Design review of a minibinder against holo-[acyl-carrier-protein] synthase

The target is holo-[acyl-carrier-protein] synthase from Hyphomicrobiales, with the sequence: MLLIGIGLDLVEIPQFRALYALDDIVVLGRVFSPFELGEAANSTSQIDRLAGRFAAKEAVLKVLGGLQQGTAMTEIEIRASAGQPTIHLSGQAALRAKEMQIKSWLLSITHTQNAAAAVVIASG

The starting minibinder has the sequence: MKRKVGYVFKLNKKEKRLKFVKIVEIDGTKFIFDGVEYSVPDKFAEFEHDGKEYAVMPYIEEV

In silico complex, binder last:
């Protein structure tokens, strides 16, 4: 097993809330998949859940070297499971990860009242 | 095997909240919500049903 990269991102929740209105499905859909929006809608704190996912997506992008042409943020899908969230890649994001020989991801997300943070480790 | 579905959300513009309602089957660009047929051409659509605002977002599921 080879450590390939680490990504970290912090999202200021008040700024995130100002940019991503929960009633604006066009804007939300540019970043979040329907699956992610469905999971967040079941939460009592929808904005915190989405901010954490956004931080996770940004952390993954830092490992992948940023968005390439044709890559959408929805290609980095953060799914909840029993225990901890997981990373699922599609499209150009998946091709980039394969090119980098990434075989697995670790992800941790945390938040306070004012910030969400995520760290990812890519290994191959 | 893949299938096309729609995630239906209710929009609350006053409280700025989403509510997940249900998943519907999409046939081409059409789906049924409470016995009424609606269209979602490609990406997502907002629609009104019984005076309330909803959104539908297509998603391809692995089955």

All structures and effects described here are predictions from a structural model, and none has been verified by experiment.

The first variant makes the mutations F44K and Y59A. Binder F44 sits in a loop against target I25 and V26, while Y59, on strand 6, rests on target P34 and F35 and hydrogen-bonds to E77. The variant ranks about level with the starting design, which remains the parent sequence. K44 only grazes target I25 and V26, and A59 keeps just a faint contact with P34. This suggests that neither aromatic ring is indispensable.

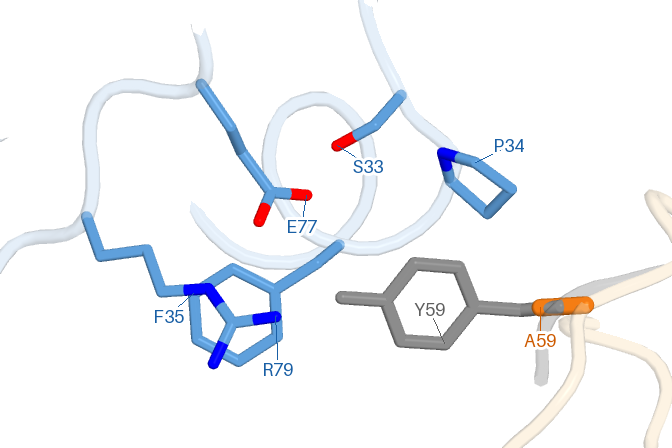
Binder Y59A is shown near target P34, F35 and E77, with the old side chain in gray, the new one in orange and target residues in blue. Here and below, any dashes link polar atoms that lie close in one sampled model; only those that persist from model to model count as bonds in the text.

F44I and Y59F change the same binder positions, which face target I25 and V26, and target P34, F35 and E77, respectively. This variant underperforms the parent sequence in silico. The model cannot place it reliably, so its contacts are unknown. Phenylalanine lacks the hydroxyl that bonds to target E77, but so does alanine, and that loss alone is an unlikely explanation.

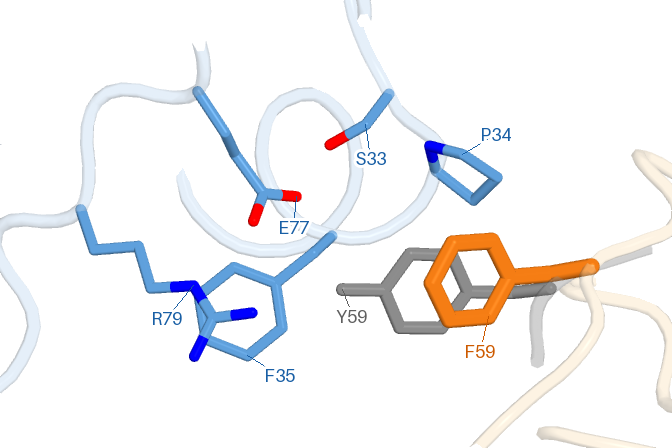
Binder Y59F is shown beside target P34, F35, E77 and R79.

Y7M replaces a ring on binder strand 1 that lies against target P34 and F35, and K13R alters a loop residue touching target D23. The pair is less likely to bind, by the model, and yields no dependable complex. Since arginine preserves the positive charge, losing the ring is a plausible cause, although the mutations are not tested separately.

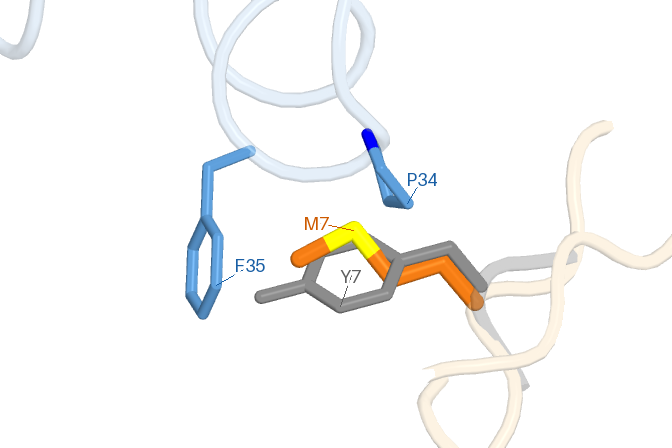
Binder Y7M is shown with target P34 and F35.

The next variant combines F9D with K13Y. On binder strand 1, F9 covers target helix residues L37, G38 and A41, while binder K13 meets target D23. The result ranks far worse than the parent sequence, and its position on the target is uncertain. Burying a carboxylate against a nonpolar helix surface would be costly, though the loss of the lysine may also contribute.

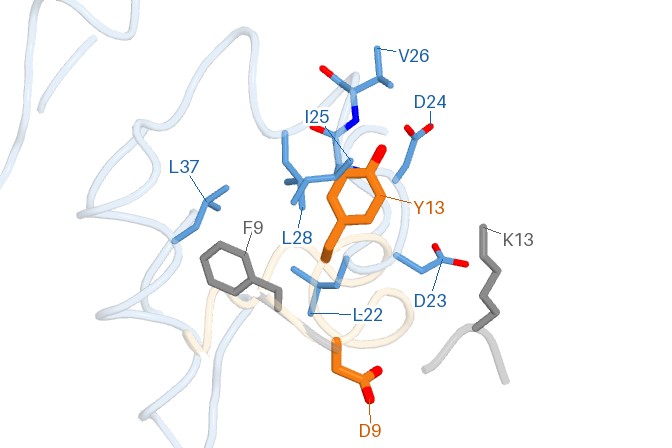
Binder F9D and K13Y are overlaid on the parent sequence's pose, near target D23, I25, L28 and L37.

Y7N and K13H change the binder's contacts with target P34 and F35 and with target D23, respectively. This variant is expected to be a weaker binder, and no trustworthy arrangement emerges. A small, polar asparagine probably cannot match the broad face that tyrosine offers to proline and phenylalanine, and histidine gives up most of the charge beside the aspartate.

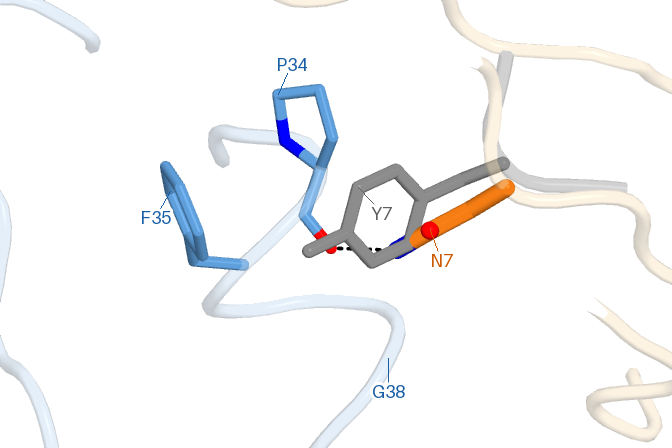
Binder Y7N is shown next to target P34, F35 and G38.

K13L comes with R17K, altering the binder lysine beside target D23 and a strand 2 arginine that leans on target Q46. In silico, the variant underperforms by a wide margin. With no reliable complex, contacts cannot explain the size of the drop. Leucine removes a charge near an acidic residue, and lysine offers fewer hydrogen-bond donors than arginine, so either could matter.

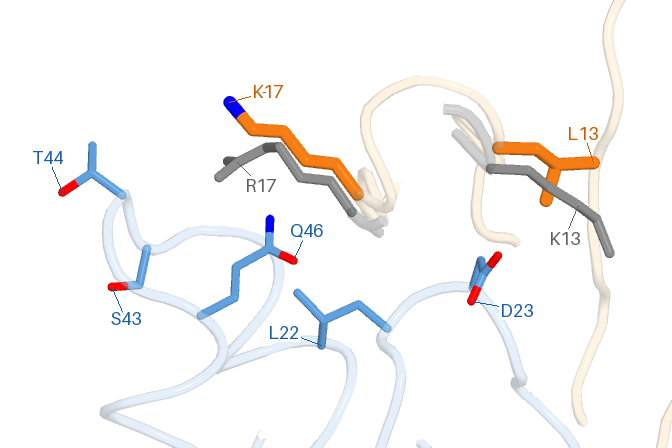
Binder R17K and K13L are shown with target D23, S43, T44 and Q46.

Y7W enlarges the binder ring on target P34 and F35, while F44L shrinks the side chain on target I25 and V26. The combination ranks worse, and the model leaves its docking unresolved. Tryptophan may fit poorly where tyrosine sits, but its effect cannot be separated from that of the leucine.

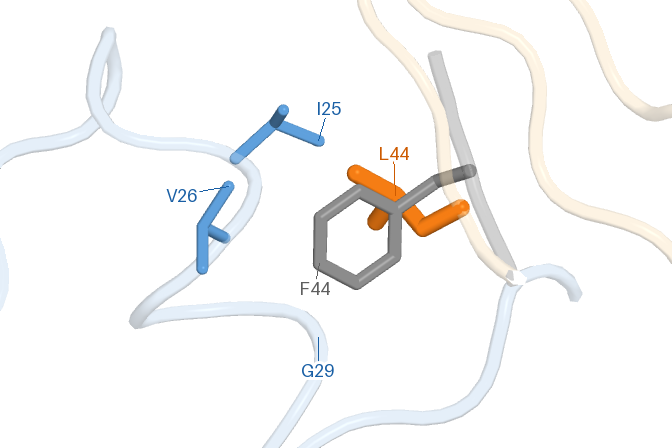
Binder F44L is shown beside target I25, V26 and G29.

K13Y is next paired with L18N. Binder K13 touches target D23, and L18, on strand 2, nestles against target I25 and L37 and makes a backbone hydrogen bond to Q46. By the model, the variant is less likely to bind, with no clear placement. Asparagine could retain a backbone bond, so lost nonpolar packing or the change at binder position 13 seems a likelier cause.

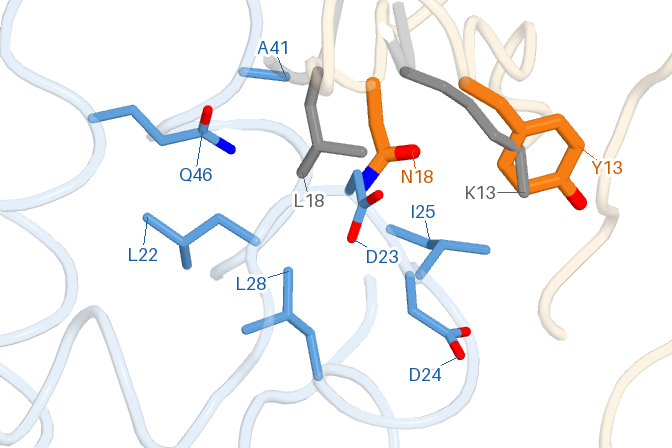
Binder L18N and K13Y are shown among target L22, D23, I25 and Q46.

F20I changes a binder strand 2 residue lying over target G38, and E46Q neutralizes a strand 5 residue that just brushes target I25. Together they underperform in silico and give no credible bound structure. An isoleucine, branched close to the backbone, might cover the flat glycine surface poorly, but there are no contacts to confirm this.

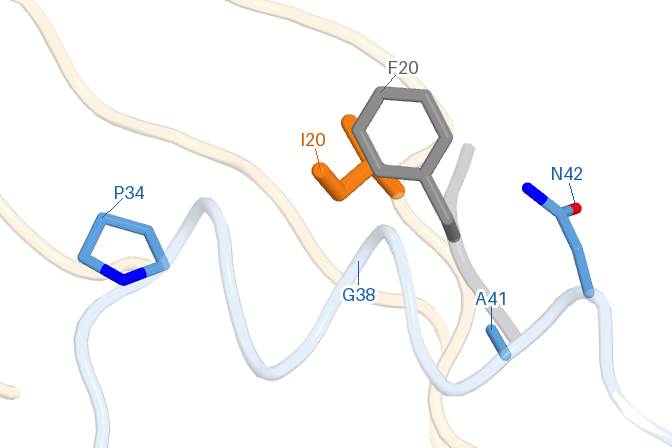
Binder F20I is shown near target G38, A41 and N42.

Y7W and E46N alter the binder tyrosine on target P34 and F35 and the glutamate at the edge of target I25. The model expects a weaker binder and cannot settle on its position. Both variants containing W7 fall behind, which casts suspicion on the larger ring without isolating it. The starting design is still the parent sequence.

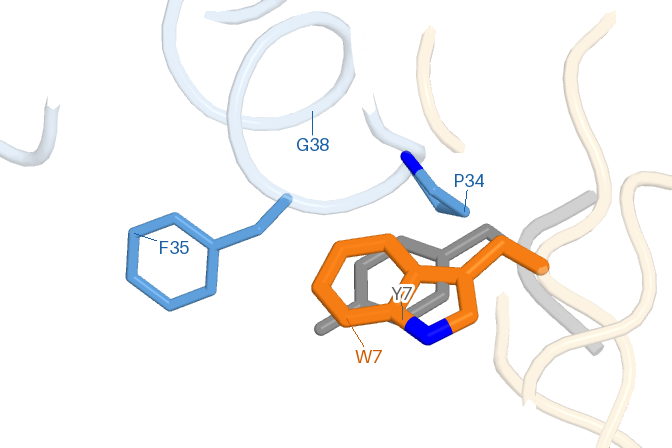
Binder Y7W is shown with target P34, F35 and G38.

F44P and Y59R replace the binder loop residue on target I25 and V26 and the tyrosine that contacts target P34, F35 and E77. This variant outperforms in silico and becomes the parent sequence. P44 retains contact with target I25. R59 lies along target P34 and forms a salt bridge with E77, though it also approaches the positive charge of target R79. The salt bridge may outweigh that repulsion, and proline may stiffen the loop, but neither mutation can take sole credit.

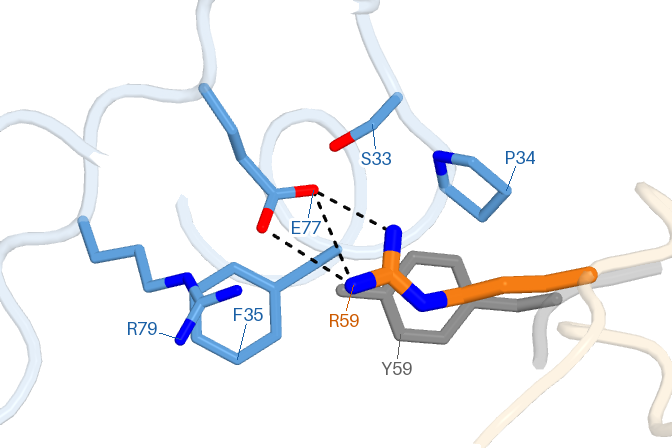
Binder Y59R is shown beside target P34, F35, E77 and R79.

I60E changes a residue on binder strand 6 that has no persistent contact with the target. The ranking is essentially unchanged, and the mutation is not kept. Glutamate makes no lasting contact either, probably because neighbouring side chains on a strand point in opposite directions, and binder R59 is the one facing the target.

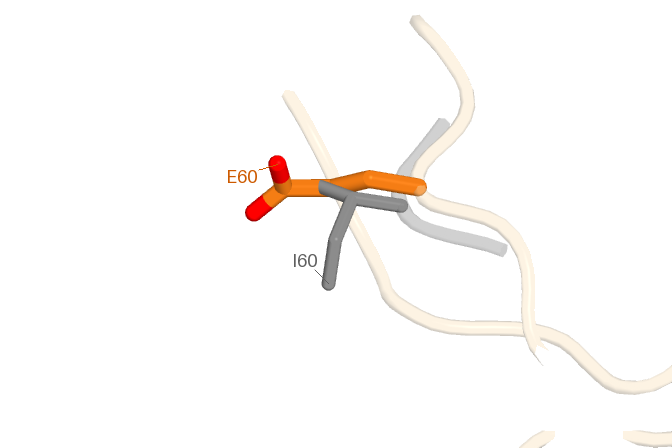
Binder I60E is shown with no target residue close enough to be drawn.

F9S and L18N act on binder F9, which covers target L37, G38 and A41, and L18, which now touches target L22 while keeping its backbone bond to Q46. The variant is expected to be a much weaker binder, and its bound geometry is unreliable. Two small polar residues probably strip away too much hydrophobic surface, in line with the earlier polar substitutions at these positions.

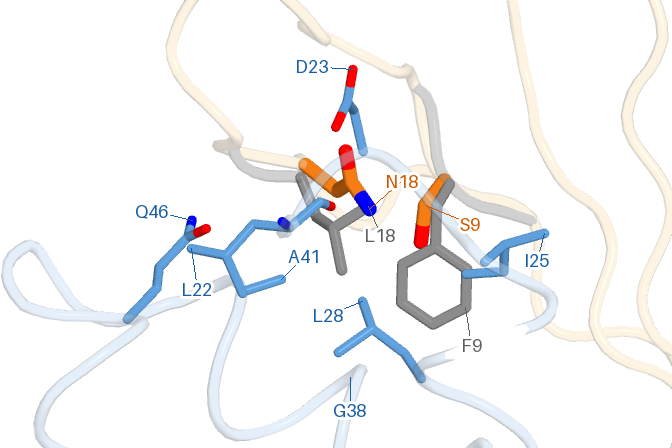
Binder L18N and F9S are overlaid on the parent sequence's pose, near target L22, I25, G38, A41 and Q46.

The next mutations are N12L and R17P. Binder N12, on strand 1, skims target D23, while R17 rests on target Q46 and hydrogen-bonds to the backbone of S43. This variant ranks worse than the parent sequence. L12 remains marginal, and P17 still touches target Q46, but the bond to S43 disappears, as does the contact between binder K13 and target D23. Proline cannot donate that bond and tends to distort strands, which may account for the decline.

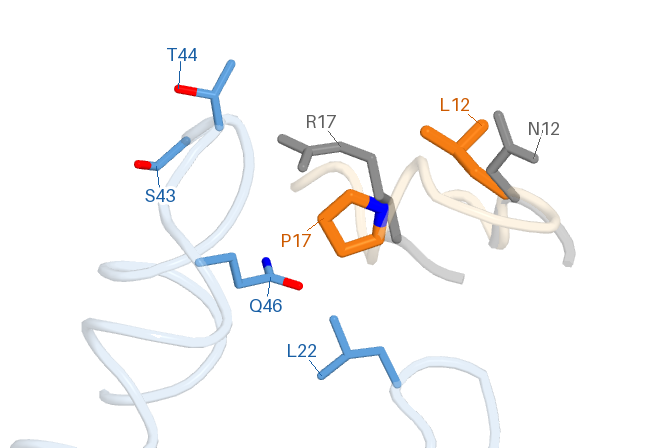
Binder R17P and N12L are shown with target L22, S43, T44 and Q46.

L11Y changes a binder strand 1 residue that scarcely reaches target D23, and F20L replaces the ring over target G38. The model rates this variant more likely to bind, and it becomes the parent sequence. Y11 now lies against target L22 and D23, while L20 still covers G38. Binder F9 gains target P34 and loses A41, and binder K13 loses target D23. The added reach of tyrosine is a plausible source of the gain, although leucine may also help the binder settle.

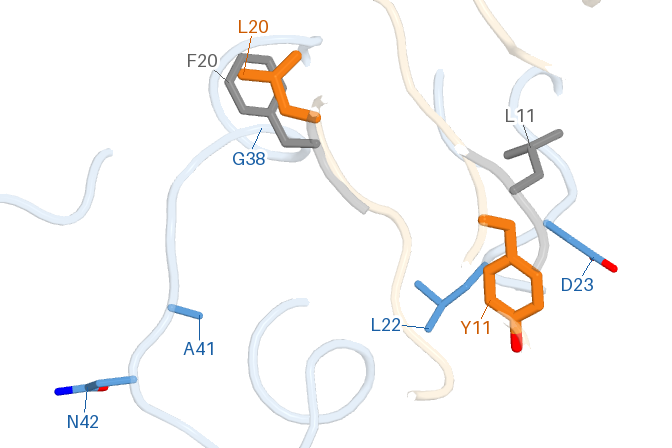
Binder F20L and L11Y are shown near target L22, D23, G38 and A41.

E46K reverses the charge of the binder glutamate that lightly touches target D23 and I25. The variant is expected to be a stronger binder and is carried forward. K46 makes only a glancing contact with target I25, so packing does not explain the gain. Relief of repulsion from target D23, or longer-range attraction to it, could. The earlier E46Q and E46N also remove the negative charge, but add no positive one, and their partner mutations could mask any benefit.

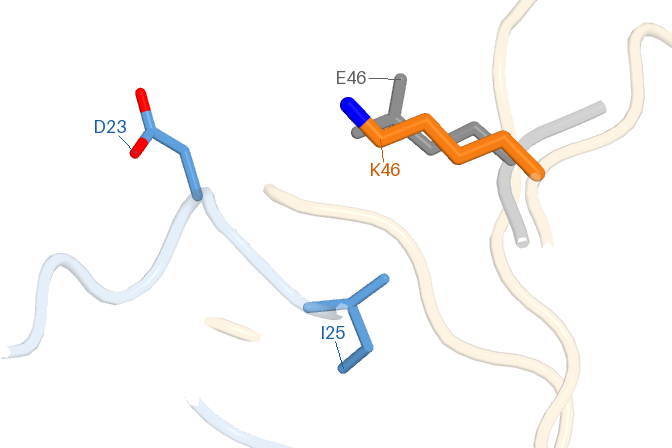
Binder E46K is shown beside target D23 and I25.

A55I enlarges a residue on binder strand 6 that sits against target I25. It performs about as well as the parent sequence in silico and is not adopted. I55 still contacts target I25, but binder M57 no longer does, suggesting that the extra bulk merely trades one contact for another.

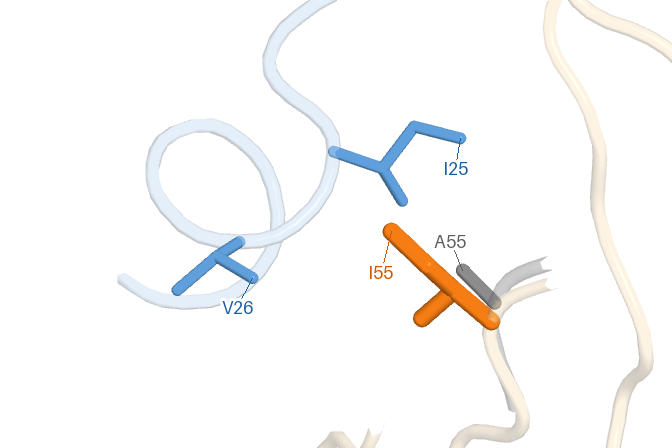
Binder A55I is shown with target I25 and V26.

The best design overall carries L11Y, F20L, F44P, E46K and Y59R. It ranks far better than the starting design and has a confidently predicted interface. Its sequence is: MKRKVGYVFKYNKKEKRLKLVKIVEIDGTKFIFDGVEYSVPDKPAKFEHDGKEYAVMPRIEEV

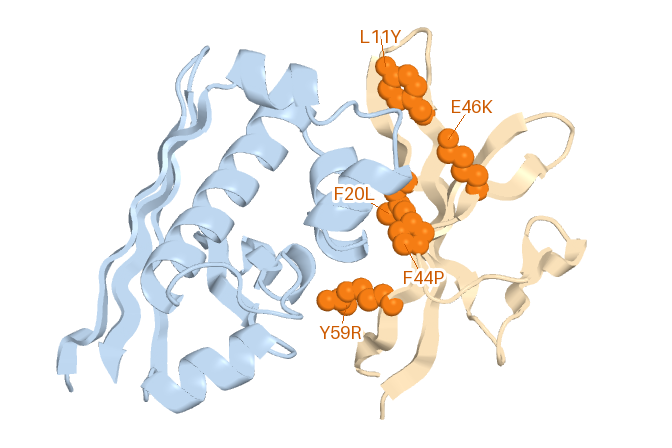
The whole final complex is shown with the target in pale blue, the binder in pale orange and the side chains that differ from the start as orange spheres.

The predictions favor a binder whose strands lay hydrophobic side chains over the target's helical surface. In the final complex, binder F9 covers target I25, L37 and G38, binder L18 and A55 meet target I25, and binder M57 spans target I25, P34 and L37. Tyrosines flank this patch, with binder Y7 on target P34 and F35 and binder Y11 on target L22 and D23. Leucine at binder position 20 and proline at 44 belong to favored pairs, though neither is a main final contact.

Around that patch, the predictions favor positive side chains. Binder R17 touches target Q46 and hydrogen-bonds to the backbone of S43 and T44, next to the backbone bond from binder L18 to target Q46. Binder R59 pairs with target E77 while resting on P34 and F35. Binder K46 hardly touches the target, yet it is the only gain traced to a single mutation.

The model disfavors variants with small polar or acidic residues at binder positions 9 and 18, or with the tested replacements for Y7 and R17, though all of that evidence comes from paired mutations. Variants that replace binder K13 also rank worse, but its contact with target D23 appears dispensable, so its role remains open. Extra bulk at binder position 55 and a negative charge at 60 bring no predicted benefit.